The target is cytokinin riboside 5'-monophosphate phosphoribohydrolase from Dialister micraerophilus.

Target sequence: MTKKNIVIYCGCHPGNNSVFSKVAEDVGTLIAKKGHNLIYGGGKSGLMGIVANSAMKSKGFVTGVIPEVFVKKEQAHYELQKLFIVKNLSQRKEYFLKHGDIFIILPGGLGTLEELADTASYIRTYKDCLENYPIYVLNINGFYDPLLKLFETYTQYSFIPRNEWANIIFCNSVEELNIHISKFENN

Starting minibinder: MEEKEFTNDAGTVYVSMRPAEDDPSKIRVRIVDPSDPDFIAISREDFDSEDEAEAYVEEYLAER

Predicted starting complex, target first:
């Protein structure tokens, strides 16, 4: 089995439903138990901390990347296997794009949406084969139904053909996510 | 065990080795490496023995 770098984009808040926290915990555990590396924003706040802590509890290797300006606000996680304190947000994004094999989108806010769009655009622009860089969107309780509709609208109005977002896969559960990751590992 | 500084042409790093708080049978190595002008790298790794921990630190310093 080849060890993958799995980048997590998620909110620095836990949200208003305990299901979001449970999913973050289950994703962190899943990645660690599969023997993959987890890469994320480097903070202890909200869903970020939950995913990192659950991965480490299952003996996973976790790397955080946190801009200097966010060390206090996101509460930098100094107990990670690796923490990079970088100068700015651009350096964090560059690290994720350079090192990531798989990108997983958990519930979050505007920063999470920005990370998704940046990653999708970068992969479309600079990678030869989209299917080698999957983006899995965890659509828990329909949280990302509007986002799926937006991508469908892009295709309906001929701004983005369906094949140009073929690597963006909406999963309704951690069980679906596990199936997709397992399929990717075997290819 | 206290922090130690190691300096070479690549700069100074700070290393501590202590029993791990959550598993005292392990030696926890923490390295704070500010050598790169663009970032500070902080690592934490646990080892079964002091000899393995020391070998890891030596390898880290040699690879800089």

All structures and binding changes here are computed, not measured, and each outcome reflects how a structure prediction model scores the variant's interface.

What does F39->V/I42->Y/R44->K do to the starting binder?

The predicted effect is positive, and this variant becomes the current lead. Binder loop residue V39 rests against target F84 and V86, as F39 did. On the binder's fourth strand, Y42 keeps the contacts with target Y78, L83 and I85, and K44 keeps the salt bridge to target E79. Binder D38 gains a backbone hydrogen bond to target K87, while binder P37 and R30 lose hydrogen bonds. The larger tyrosine may cover its patch better, but no swap can be credited alone.

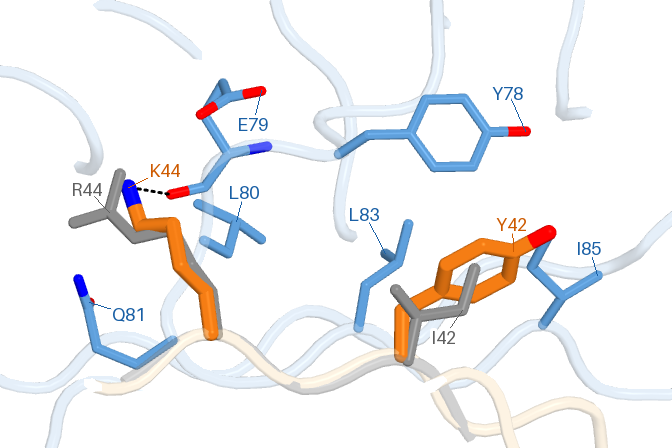
I42->Y/R44->K beside target Y78, E79, L83 and I85, with old side chains in gray, new ones in orange and target residues in blue. The close-ups each come from a single predicted structure, whose polar contacts are dashed; the text follows the consensus of the predictions, so the two can differ.

How does the current lead respond to V15->A/D36->N/D38->E?

The variant is far inferior by the score and is dropped. The model cannot place it reliably on the target. Of the replaced residues, only D38 had steady contact, including a salt bridge to target K87. Swapping strand residue V15 or loop residue D36 might disturb the binder's own shape, but the contacts do not settle the cause.

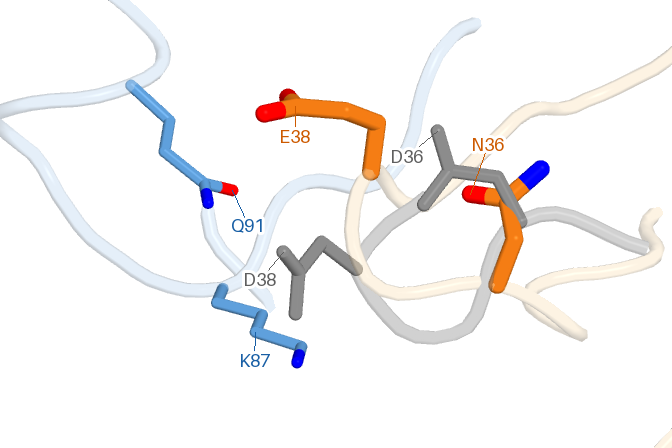
D36->N/D38->E near target K87 and Q91.

What if D38->E comes in different company, as P34->R/D38->E/E59->A?

This variant is expected to be a stronger binder and becomes the current lead. E38 gives up aspartate's salt bridge and backbone bond to target K87, but still lies against it and now hydrogen bonds to target Q91, plausibly through its longer reach. Binder positions 34, in a loop, and 59, in the helix, have no steady target contact before or after, though they could contribute indirectly.

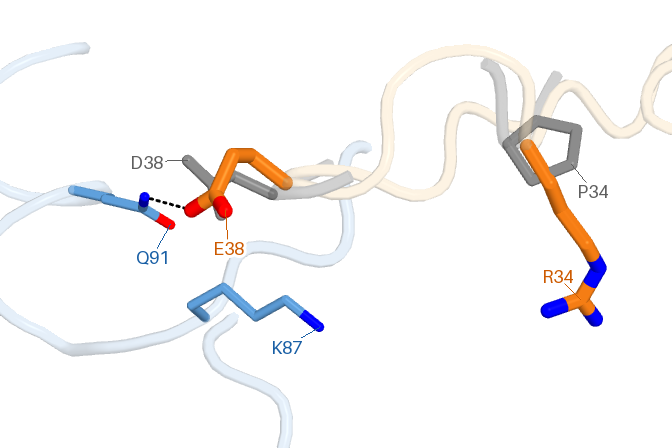
P34->R/D38->E with target K87 and Q91.

What follows from the strand swaps R30->E/Y42->N/S43->W?

The predicted effect is strongly negative, so the current lead stays. No dependable bound arrangement emerges, leaving only the old contacts as clues. R30 paired with target E79, which glutamate would probably repel. Asparagine offers much less surface than tyrosine to target Y78, L83 and I85, and tryptophan adds bulk where serine only grazed target Q81.

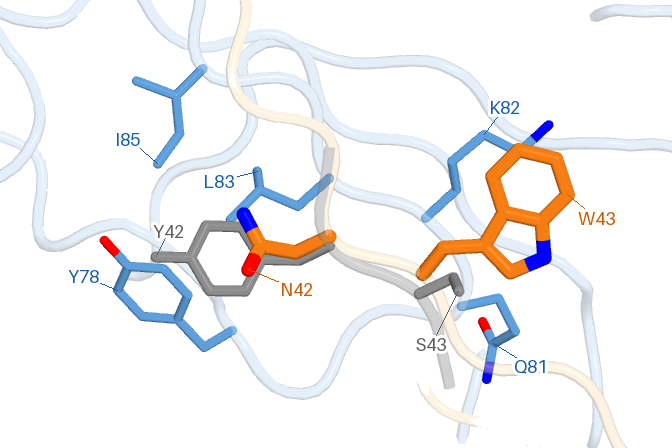
Y42->N/S43->W beside target Y78, Q81, K82, L83 and I85.

How does E38->V/I40->K/A41->G fare?

It is expected to be a much weaker binder and is discarded. Its position on the target is uncertain. Valine cannot make E38's side-chain hydrogen bond to target Q91, and lysine puts a charge where I40 paired with the backbone of target I85. Glycine removes the methyl group that met target F84 and may loosen the strand.

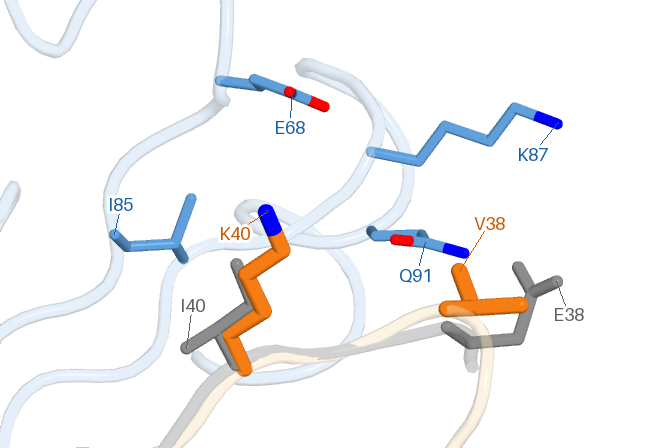
E38->V/I40->K near target E68, I85, K87 and Q91.

What happens with P37->V/I40->M/K44->R?

By the score it is far inferior, and the current lead stands. R44 keeps the backbone bond to target Q81 but loses lysine's salt bridge and hydrogen bond to target E79. M40 adds packing against target I85, and V37, like proline, only brushes target K87. Losing E79 may matter, but arginine reached it in the starting binder, so arginine itself is not clearly the cause.

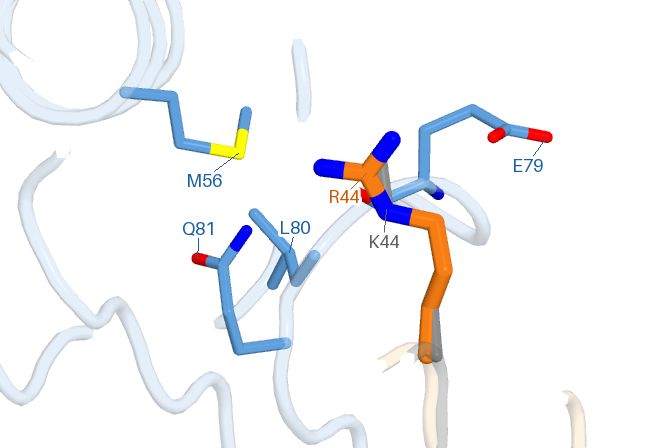
K44->R with target M56, E79, L80 and Q81.

What does I40->V/Y42->A/K44->P do along the fourth strand?

The predicted effect is sharply negative, and the swaps are not kept. The model finds no convincing placement. Proline lacks the backbone NH used in strand pairing, at a position that paired with target Q81, and has no charge for target E79. Alanine removes the ring that covered target Y78, L83 and I85. Either loss could be responsible.

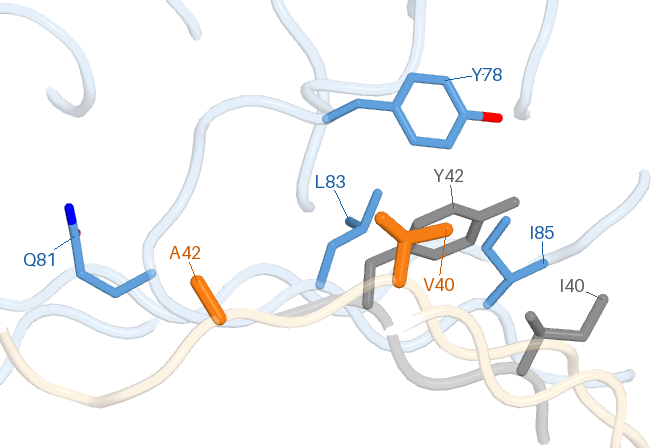
I40->V/Y42->A laid onto the earlier design's pose, beside target Y78, Q81, L83 and I85.

And I40->V/Y42->H/K44->I, at the same positions?

The score is about level, so the current lead is unchanged. The backbone bonds to target I85, L83 and Q81 all survive. H42 still lies against target Y78 and I85, though no longer L83, and I44 trades its polar bonds to target E79 for packing. V40 is therefore tolerated here, and the K44 salt bridge appears dispensable in this setting.

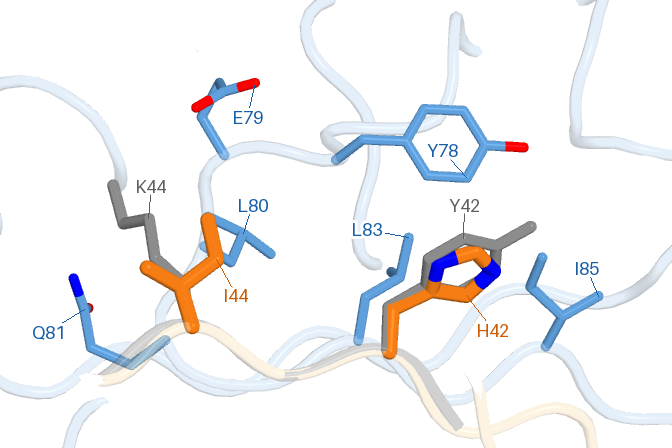
Y42->H/K44->I beside target Y78, E79, Q81, L83 and I85.

Where does E38->D/Y42->L/K44->Y land?

It is inferior by the score and is set aside. The shorter D38 loses the hydrogen bond to target Q91, and L42 loses contact with target I85. Y44 engages target L80 and Q81 in place of E79, and binder R30 also lets go of E79. The new contacts apparently do not repay these losses.

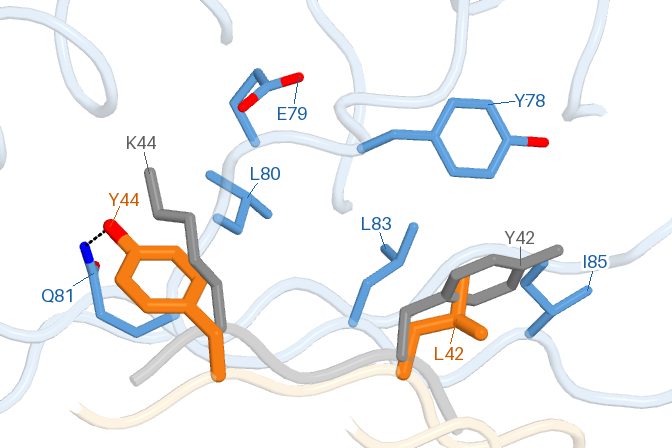
Y42->L/K44->Y among target Y78, E79, L80, Q81, L83 and I85.

What is the effect of P37->D/V39->L/A41->E?

The predicted effect is roughly neutral, and the current lead remains. L39 reaches target V86 as well as F84, E41 adds a salt bridge to target K82, and position 37 still only skims target K87. Binder Y42, however, stops packing against target L83. Gains and losses may cancel, or the added contacts may be worth little.

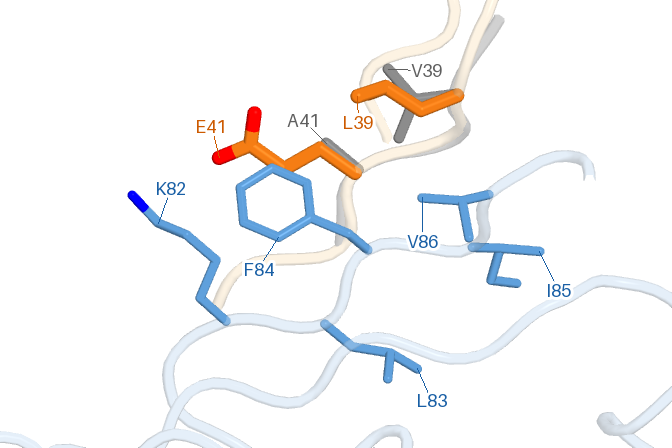
V39->L/A41->E beside target K82, F84 and V86.

How does R30->F/E38->Q/V39->A compare?

It is expected to be a weaker binder and is not carried forward. Uncharged F30 loses the salt bridge to target E79. Q38 retains the hydrogen bond to target Q91 but leaves target K87, and the small A39 touches target V86 instead of F84. Keeping the Q91 bond is evidently not enough to offset the other changes.

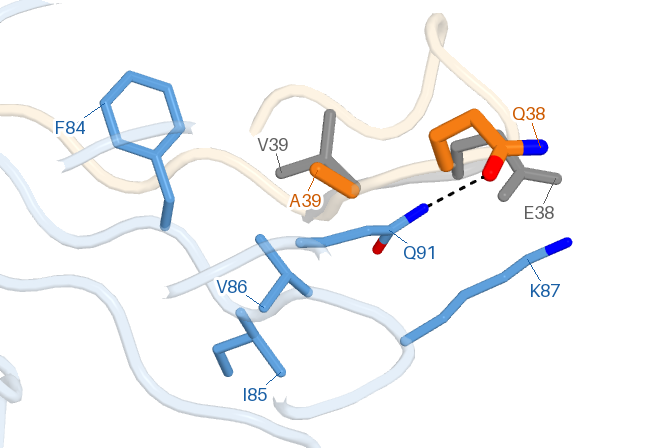
E38->Q/V39->A near target F84, V86, K87 and Q91.

What comes of R30->G/A41->G/K44->V?

The variant is far inferior by the score, leaving the current lead in place. Neither G30 nor V44 holds target E79, although the backbone bond to target Q81 persists. G41 hardly reaches target F84, against which alanine packed. Glycines may also destabilize the binder's sheet, since they make strands more flexible.

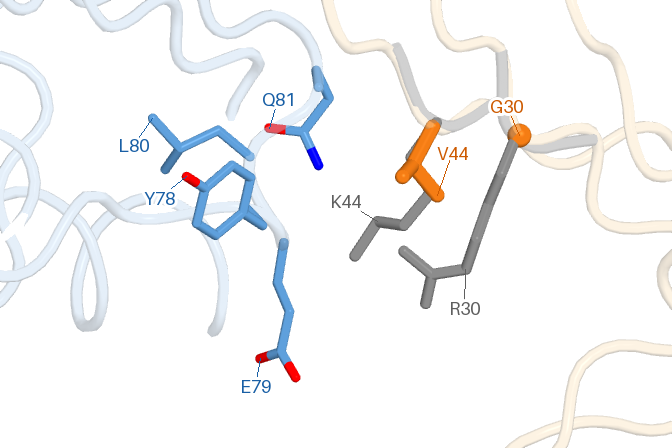
R30->G/K44->V with target Y78, E79, L80 and Q81.

How does the binder take P37->D/E38->P/I40->M?

A much weaker binder is expected, and the variant is dropped. The strand pairing shifts: binder V39 takes over the backbone bond to target I85 from position 40. P38 sits against target F84 and V86, M40 against target K82 and F84, and D37 only grazes target K87 and Q91, which E38 held. Proline's constrained backbone may encourage this slip.

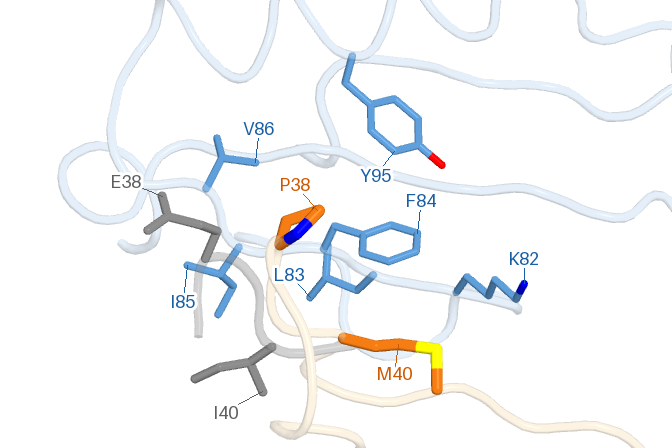
E38->P/I40->M with the old binder laid onto the new pose, beside target K82, F84, I85 and V86.

What about E38->D/I40->V/K44->Y?

The predicted effect is negative, so the current lead holds. Again D38 misses target Q91, and Y44 exchanges target E79 for L80 and Q81. Binder Y42 is retained this time and V40 was tolerated earlier, which points toward D38, Y44 or both.

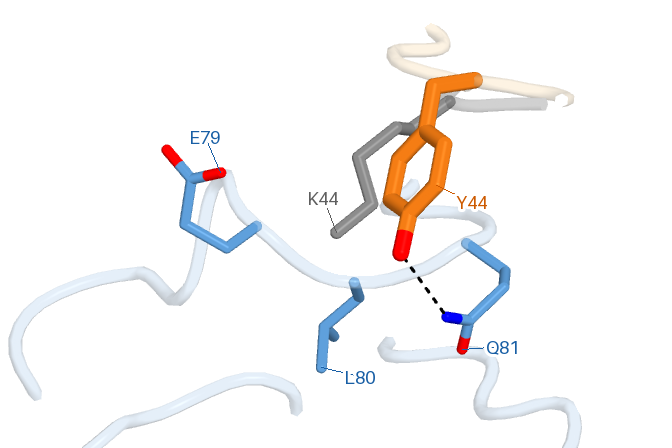
K44->Y beside target E79, L80 and Q81.

What does E2->P/A41->V/S43->V bring?

It is superior by the score and becomes the current lead. V41 keeps alanine's contact with target F84 and adds target K82, while V43 only brushes target Q81 and K82. Binder E45 newly rests against target F61, and loop position 2 still has no steady contact. Valine favors strand geometry, so it may steady the pairing strand as well as add surface, though the swaps are not tested separately.

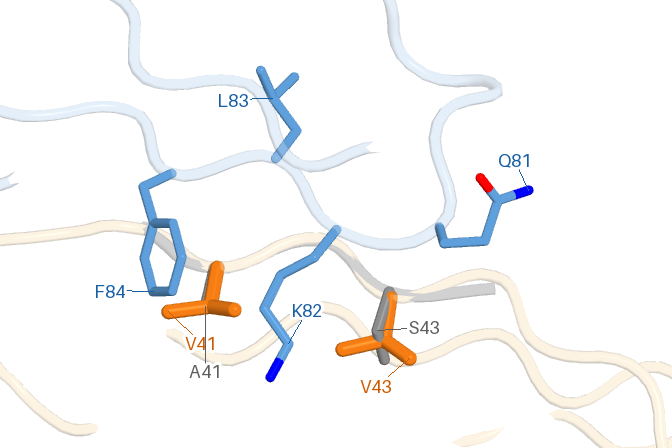
A41->V/S43->V beside target Q81, K82, L83 and F84.

How does E38->D/V39->L/E45->K perform?

It is expected to be a weaker binder and is not adopted. D38 again lacks the bond to target Q91, K45 loses glutamate's contact with target F61, and L39 simply meets target F84 as valine did. Either lost contact could explain the decline.

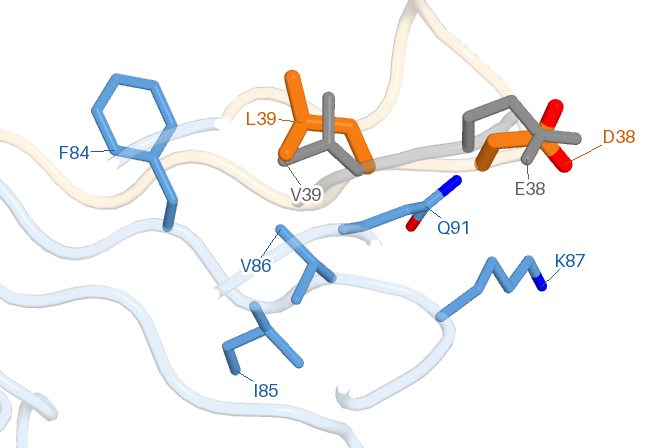
E38->D/V39->L near target F84, V86, K87 and Q91.

The best design overall carries E2->P/P34->R/D38->E/F39->V/A41->V/I42->Y/S43->V/R44->K/E59->A and is expected to be a much stronger binder than the starting one.

Final sequence: MPEKEFTNDAGTVYVSMRPAEDDPSKIRVRIVDRSDPEVIVYVKEDFDSEDEAEAYVEAYLAER

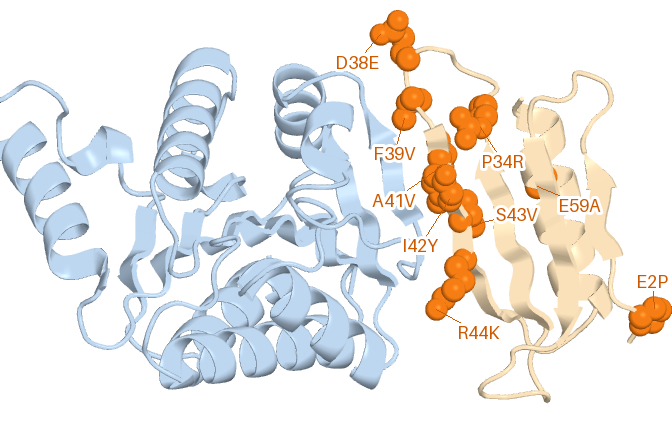
The whole final complex, with the target in pale blue, the binder in pale orange and side chains that differ from the start as orange spheres.

Against this target, the predictions favor a binder strand whose positions 40, 42 and 44 pair through the backbone with target I85, L83 and Q81. They favor isoleucine or valine at 40, valines at 41 and 43, and an aromatic ring at 42 over target Y78 and I85. At one end, binder E38 reaches target K87 and Q91, and valine or leucine at 39 meets target F84. At the other, binder R30 and K44 complement target E79, though isoleucine can serve at 44, and binder E45 lies against target F61.

Because the swaps come in groups, the things to avoid are inferences. The predictions disfavor glycine or proline in the pairing strand, proline or aspartate at 38, methionine or lysine at 40, small side chains at 42, and combinations that leave target E79 without a partner.